# Designing a minibinder for a DM13 domain-containing protein

The target is a DM13 domain-containing protein from Bacteroidota.

Target sequence: MNGHKQFYRLSLLILFLNIAVNANAQADKTLYQGAFEADSYFTTFEGSWKIVQNDEQLYVVLGNDFKAKKAPDLQIFLSKLVLDDINGKNAASKGAPLLVAKLDTFKGNARYKIPGNPDLSLYRSIIIHCVEYSKLWGGANLK

Starting binder: DEVDFGGYTPEEKEEIRWRLRALFEIKLIDVLEELVENGMDIEVLFRMYDEFQEAFDELLDEIL

The two are predicted to dock like this:
Amino acid sequence: MNGHKQFYRLSLLILFLNIAVNANAQADKTLYQGAFEADSYFTTFEGSWKIVQNDEQLYVVLGNDFKAKKAPDLQIFLSKLVLDDINGKNAASKGAPLLVAKLDTFKGNARYKIPGNPDLSLYRSIIIHCVEYSKLWGGANLK
Amino acid sequence: DEVDFGGYTPEEKEEIRWRLRALFEIKLIDVLEELVENGMDIEVLFRMYDEFQEAFDELLDEIL
């Protein structure tokens, strides 16, 4: 009886210590967030996104609700253009786009380091663009 | 003179299917969006989208 209670107390303490250690891990600081706007009525492209800072690094984080129609060569960019000025013909060439990453999944959570630790105040939008076929999936303005 | 994909591996056929389907869909969407801008009923266009995608998938099943 008493030994059983001692085991539960120790097990709970170990669990709480692990939770406390994990809670002390560096947490993301959200700088921007929103939901994607599709460029087309006919393309699945939706979900939440964030730009976060963690340990002085910047990341694009795609939410669990992220869903994009599968295609080759989907890439994430930050653009100096507002979303309304971007289309499939100019997405990779105008607005000094910064390539963040090529998508490696088309659904669910994902995290991509933003190269070069850029000054985000210079950018107006985040977009996802099919570079191979010059088709904009969509994006969002950074607000 | 049908295109013959019989010399490709199953893995190569899956890559070909995926790329052809993506290209077809992108071109179809471009046409349908132009029709929306010209005032065509969007519910009709959603049906056309589904029907053309199904027909293209059937073609891919026949040739791959």
């Amino acid at each position: 009886m008493n030994g059983h209670k001692q085991f539960y107390r120790l097990s709970l303490l170990i669990l709480f210590l692990n939770i406390a250690v994990n809670a002390n891990a560096q947490a993301d600081k959200t700088l921007y967030q929103g939901a994607f706007e599709a460029d087309s009525y006919f393309t699945t492209f939706e979900g939440s996104w964030k730009i976060v800072q963690n340990d002085e690094q910047l990341y694009v984080v795609l939410g669990n609700d992220f869903k994009a129609k599968k295609a080759p060569d989907l890439q994430i960019f930050l653009s100096k253009l507002v979303l309304d000025d971007i289309n499939g013909k100019n997405a990779a060439s105008k607005g000094a786009p910064l390539l963040v990453a090529k998508l490696d999944t088309f659904k669910g959570n994902a995290r991509y380091k933003i190269p070069g630790n850029p000054d985000l105040s210079l950018y107006r939008s985040i977009i996802i663009h099919c570079v191979e076929y010059s088709k904009l999936w969509g994006g969002a303005n950074l607000k | 003179d049908e295109v013959d994909f019989g010399g490709y591996t199953p893995e190569e056929k899956e890559e070909i299917r995926w790329r052809l389907r993506a290209l077809f869909e992108i071109k179809l969407i471009d046409v349908l969006e132009e029709l929306v801008e010209n005032g065509m009923d969007i519910e009709v266009l959603f049906r056309m989208y589904d029907e053309f995608q199904e027909a293209f998938d059937e073609l891919l099943d026949e040739i791959l």

Every structure and binding effect here is computed, and none was measured in an experiment.

## The binder's first helix

Q: What happens when we mutate the binder's tryptophan 18 to lysine and valine 36 to serine?

A: The mutant is predicted to diminish binding relative to the baseline, our best design so far, and cannot be placed reliably on the target. Trp18 lay against target Lys70, Ala71 and Pro72, and Val36 against target Tyr41 and Phe42. Polar replacements probably weaken these hydrophobic contacts, though neither can be blamed alone.

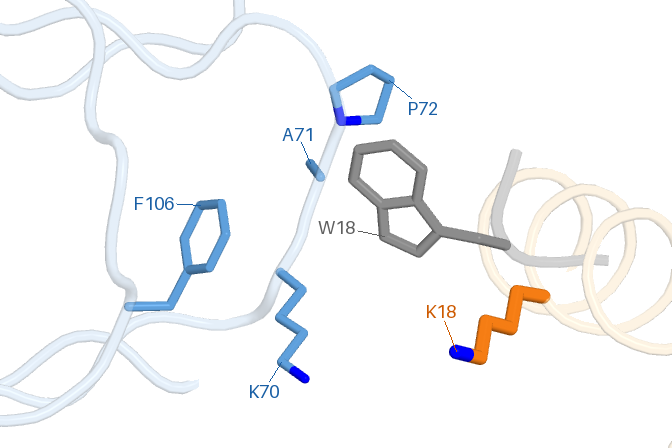
Tryptophan 18 to lysine beside target Lys70, Ala71 and Pro72, with the old side chain gray, the new one orange and target residues blue. The close-ups each come from a single predicted structure, whose polar contacts are dashed; the text goes by what most predictions agree on, which may be fewer bonds.

Q: How about isoleucine 29 to glutamine?

A: This is predicted to be tolerated, with no real gain, so the baseline stays. Glutamine loses contact with target Thr43 but still rests on target Phe42, which may suffice.

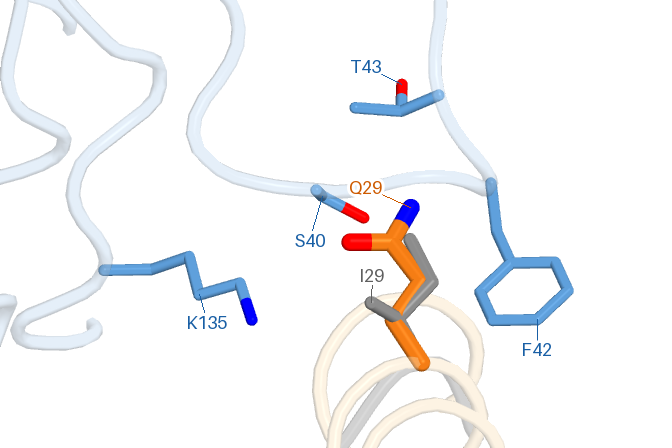
Isoleucine 29 to glutamine, near target Phe42 and Thr43.

Q: What if we change alanine 22 to aspartate, aspartate 30 to serine and glutamate 33 to arginine?

A: The combination is predicted to be damaging, and its docking is uncertain. Ala22 sat against target Ala71, while both acids formed salt bridges with target Lys135. Removing one negative charge and reversing the other plausibly spoils that pairing, and charge may be unwelcome at 22.

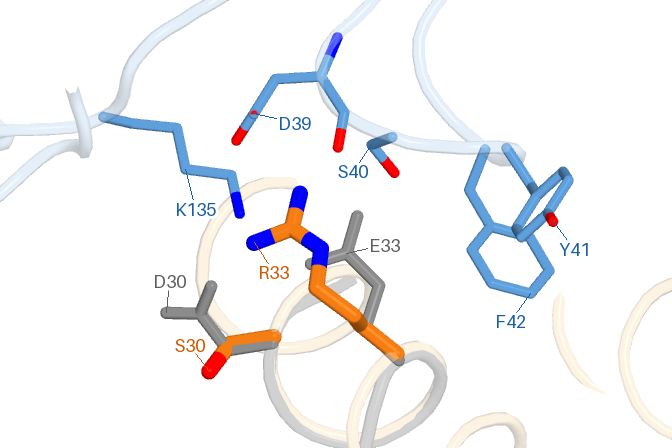
Glutamate 33 to arginine and aspartate 30 to serine, overlaid on the baseline pose near target Ser40 and Lys135.

Q: And glutamate 33 to aspartate?

A: It is predicted to boost binding and becomes the baseline. Aspartate gives up packing against target Ser40 and Phe42 but keeps the Ser40 hydrogen bond and Lys135 salt bridge. The shorter acid may hold these partners at less cost in flexibility.

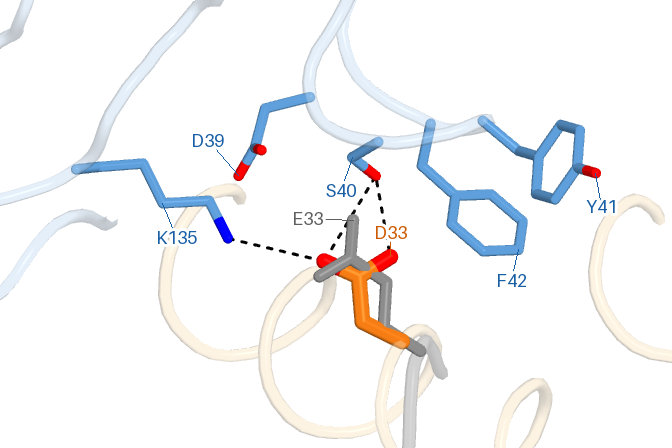
Glutamate 33 to aspartate, with target Ser40, Phe42 and Lys135.

Q: What comes of glutamate 25 to glutamine, aspartate 30 to leucine and leucine 32 to lysine?

A: Together they are predicted to diminish binding sharply, leaving no dependable model of the complex. Glu25 and Asp30 paired with target Lys69 and Lys135, respectively, and Leu32 covered target Phe42. Losing both acids while putting a charge beside that ring could explain the drop.

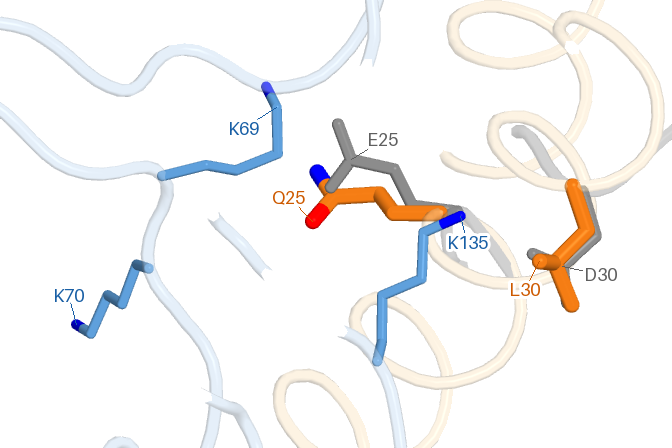
Glutamate 25 to glutamine and aspartate 30 to leucine, overlaid on the baseline pose near target Lys69 and Lys135.

## Contacts along both helices

Q: Suppose we change isoleucine 29 to methionine and, in the second helix, isoleucine 42 to leucine?

A: The pair is predicted to be advantageous, and we keep both. In the baseline Ile29 meets only target Phe42, whereas the longer, flexible methionine also reaches target Thr43, Lys69 and Lys135. Binder Leu42 retains its contact with target Tyr41, and binder Asp33 gains a hydrogen bond to that tyrosine's backbone. Methionine's reach is a plausible cause, but it is not tested alone.

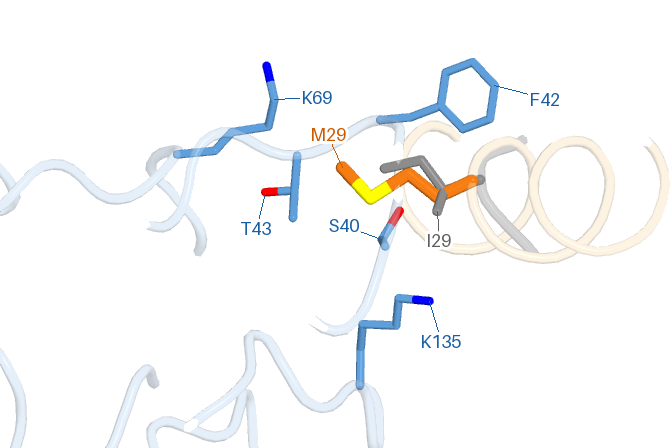
Isoleucine 29 to methionine, among target Phe42, Thr43, Lys69 and Lys135.

Q: How do tryptophan 18 to leucine and arginine 19 to tyrosine fare?

A: This mutant is predicted to diminish binding and is dropped. Leucine fails to hold the target's Lys70–Pro72 stretch, perhaps for want of a broad ring. Arg19 made a salt bridge with target Glu132 and a backbone hydrogen bond to target Tyr133; tyrosine only grazes them.

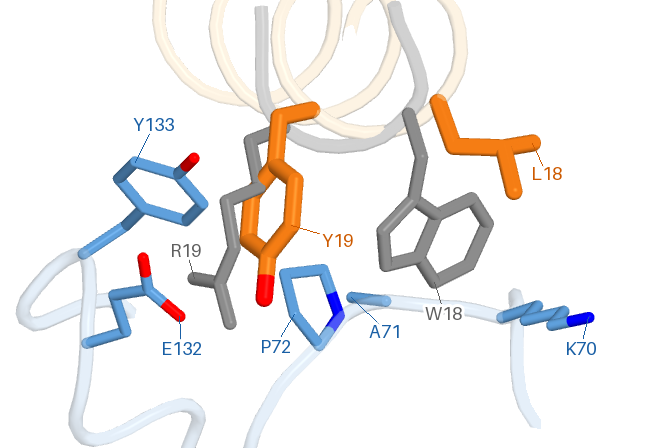
Arginine 19 to tyrosine and tryptophan 18 to leucine, near target Pro72, Glu132 and Tyr133.

Q: What does phenylalanine 46 to glutamine do in the second helix?

A: The mutation is predicted to boost binding and joins the baseline. The old ring pressed on target Phe42, which glutamine merely brushes, while binder Asp33 now packs against target Tyr41. These shifts do not clearly explain the gain.

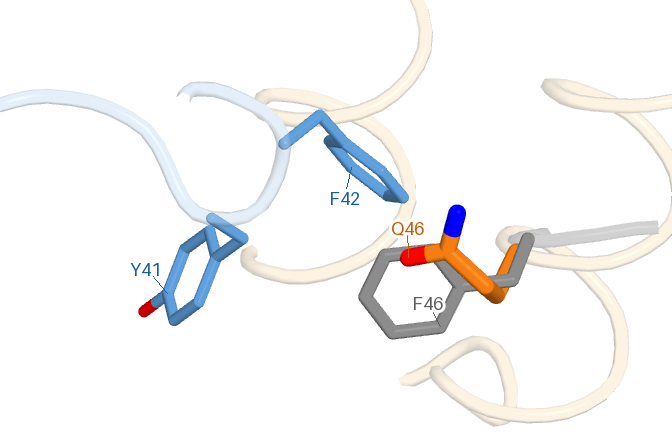
Phenylalanine 46 to glutamine, beside target Tyr41 and Phe42.

Q: What about glutamate 37 to aspartate, back in the first helix?

A: It is predicted to be tolerated, without improvement, so glutamate stays. The shorter acid stops packing on target Tyr41 but preserves the hydrogen bond to it, which may matter more.

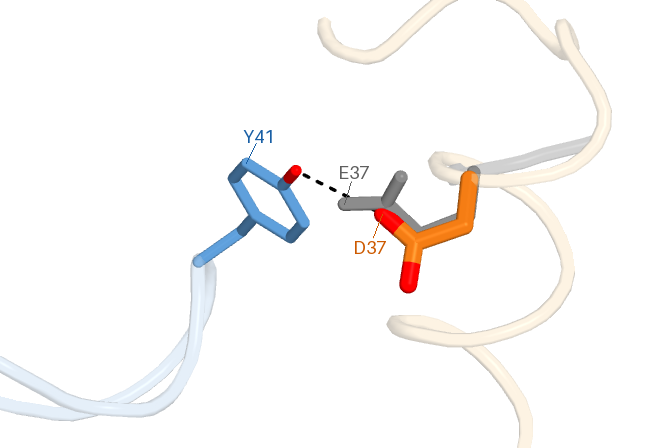
Glutamate 37 to aspartate, next to target Tyr41.

## The N-terminal loop and the face toward target Tyr133

Q: What follows from aspartate 4 to asparagine in the binder's loop?

A: Binding is predicted to stay about level, and the baseline stands. Neither side chain makes lasting contact with the target.

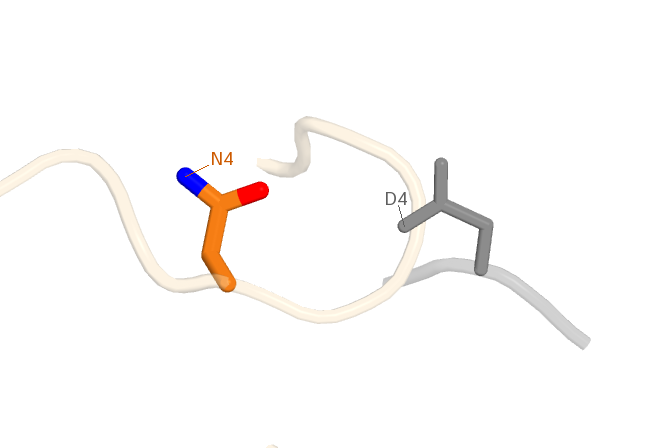
Aspartate 4 to asparagine, the old binder overlaid on the new pose, with no target residue close enough to draw.

Q: Now consider arginine 19 to methionine, isoleucine 26 to leucine and leucine 45 to glutamate. What happens?

A: The trio is predicted to be severely damaging, and no trustworthy binding arrangement emerges. Methionine cannot replace arginine's salt bridge with target Glu132. Leucine reshapes a side chain that fitted against target Tyr133, Lys135 and Trp137, and glutamate brings charge to where Leu45 met target Phe42. Any of these could contribute.

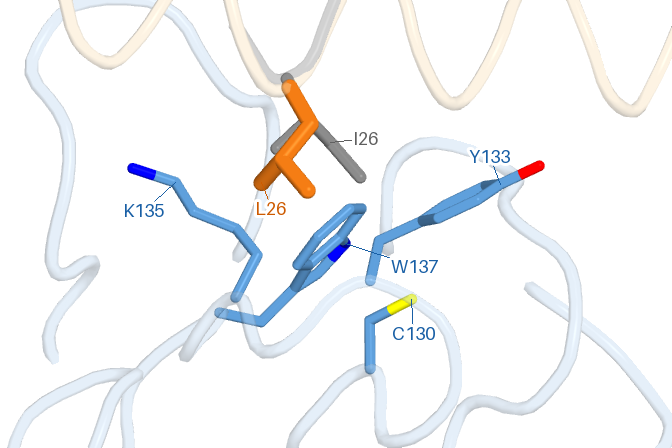
Isoleucine 26 to leucine, overlaid on the baseline pose near target Tyr133, Lys135 and Trp137.

Q: What do we get from glycine 6 to aspartate, tryptophan 18 to phenylalanine and alanine 22 to valine?

A: This set is predicted to be advantageous, and all three carry forward. Phe18 keeps tryptophan's contacts with target Ala71 and Pro72 and recovers Lys70. Val22 extends beyond target Ala71 to Pro72 and Tyr133, while loop position 6 stays clear of the target. Snugger packing may outweigh the contacts that binder Met29 and Asp33 lose with target Lys135.

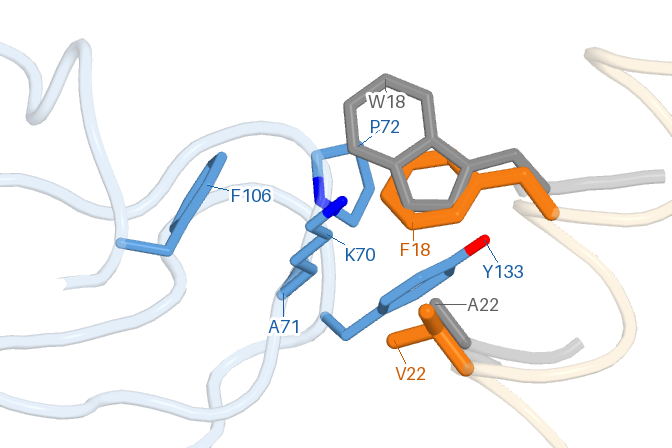
Tryptophan 18 to phenylalanine and alanine 22 to valine, with target Lys70, Ala71, Pro72 and Tyr133.

Q: And glutamate 25 to glutamine, isoleucine 26 to valine and leucine 59 to tyrosine?

A: They are predicted to boost binding and form the new baseline. Gln25 gives up the salt bridge and hardly meets target Lys69, so that pairing looks dispensable. Val26, branched near the backbone like isoleucine, keeps target Tyr133, Lys135 and Trp137, and binder Met29 regains Lys135. Position 59, in the second helix, has no stable target contact either way. The source of the gain is unclear.

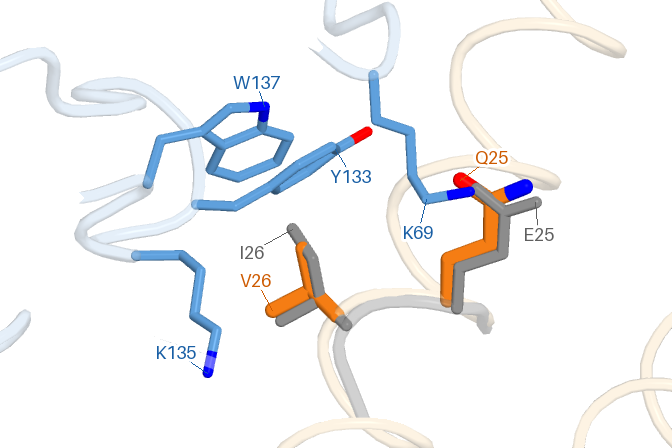
Isoleucine 26 to valine and glutamate 25 to glutamine, near target Lys69, Tyr133, Lys135 and Trp137.

Q: What if valine 22 goes to tyrosine?

A: It is predicted to diminish binding greatly, so valine stays. Tyrosine meets the same target residues, but binder Phe18 loses target Lys70 and Ala71, and binder Val26 loses target Trp137. The bulky ring probably levers its neighbours away, and new contacts with target Lys69 and the Lys70 backbone do not compensate.

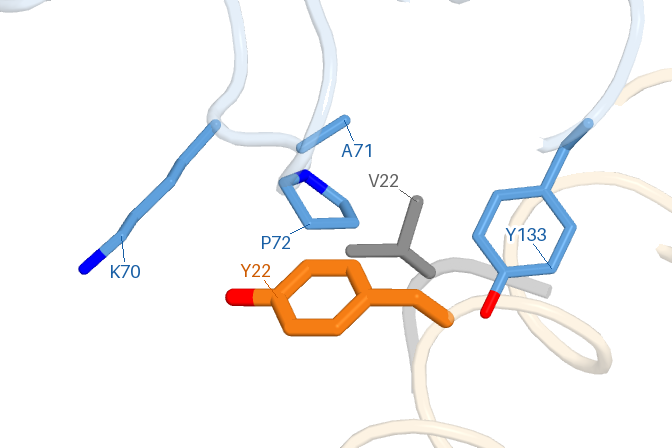
Valine 22 to tyrosine, with target Ala71, Pro72 and Tyr133.

## Polar contacts at target Lys135 and Tyr41

Q: What is the effect of aspartate 30 to serine on its own?

A: The change is predicted to be damaging and is set aside. The salt bridge with target Lys135 becomes a hydrogen bond, and binder Met29 slips off target Lys69. Charge appears to matter here, consistent with the earlier mutants that removed this acid.

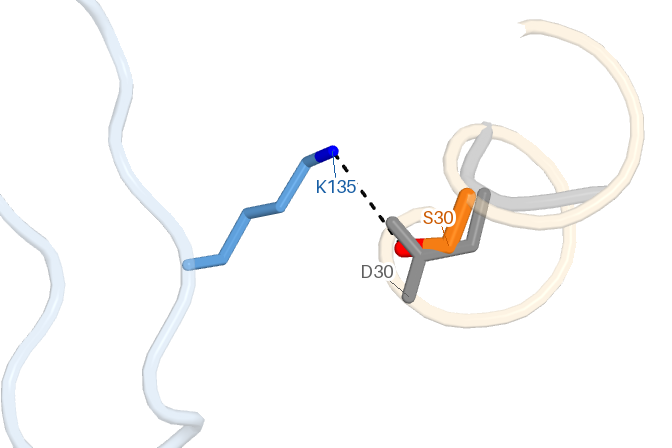
Aspartate 30 to serine, beside target Lys135.

Q: How about aspartate 1 to serine with glutamate 37 to aspartate?

A: The pair is predicted to be tolerated but brings no advantage, so neither is kept. Position 1, in the loop, has no persistent target contact, and Asp37 again retains only the hydrogen bond to target Tyr41.

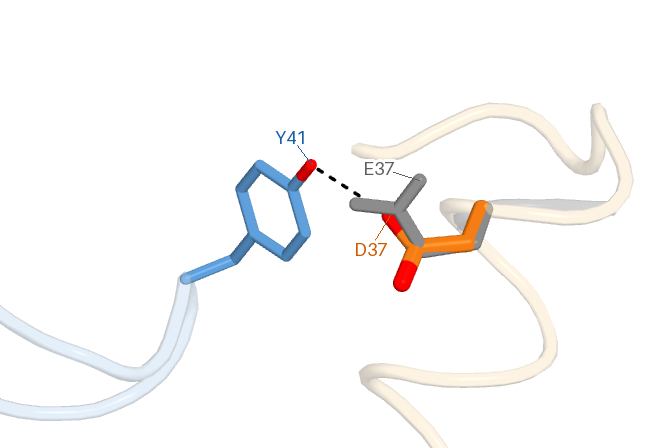
Glutamate 37 to aspartate, alongside target Tyr41.

## What the target wants

The best design is the baseline reached with Gln25, Val26 and Tyr59. It is predicted to bind far better than the starting binder, through a confidently modelled interface.

Final binder: DEVDFDGYTPEEKEEIRFRLRVLFQVKLMDVLDELVENGMDLEVLQRMYDEFQEAFDEYLDEIL

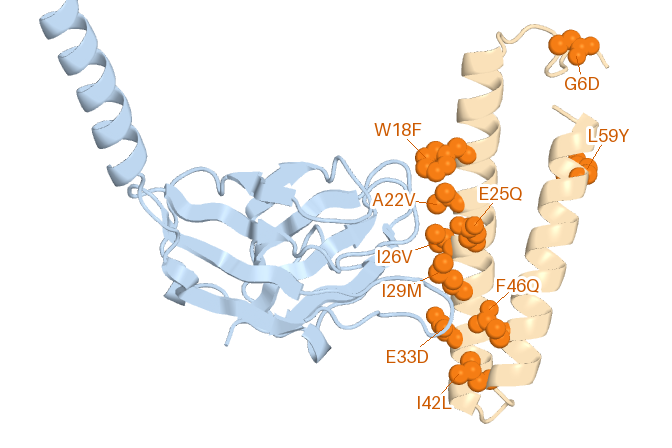
The final complex, with the target pale blue, the binder pale orange and side chains that differ from the start as orange spheres.

The predictions favor an aromatic ring at binder position 18 against the target's Lys70–Pro72 loop, compact hydrophobic side chains at 22 and 26 around target Tyr133, and arginine at 19 facing target Glu132. They favor methionine at 29 and hydrophobic residues at 32, 36, 42 and 45 around target Tyr41 and Phe42, with glutamine preferred to phenylalanine at 46. Many of these preferences rest on combined mutations.

Single mutations give firmer support for aspartate at binder positions 30 and 33, both paired with target Lys135, while either acid serves at 37. The predictions argue against a bulky ring at 22, removing the acids facing Lys135 and, less certainly, putting charge against target Phe42.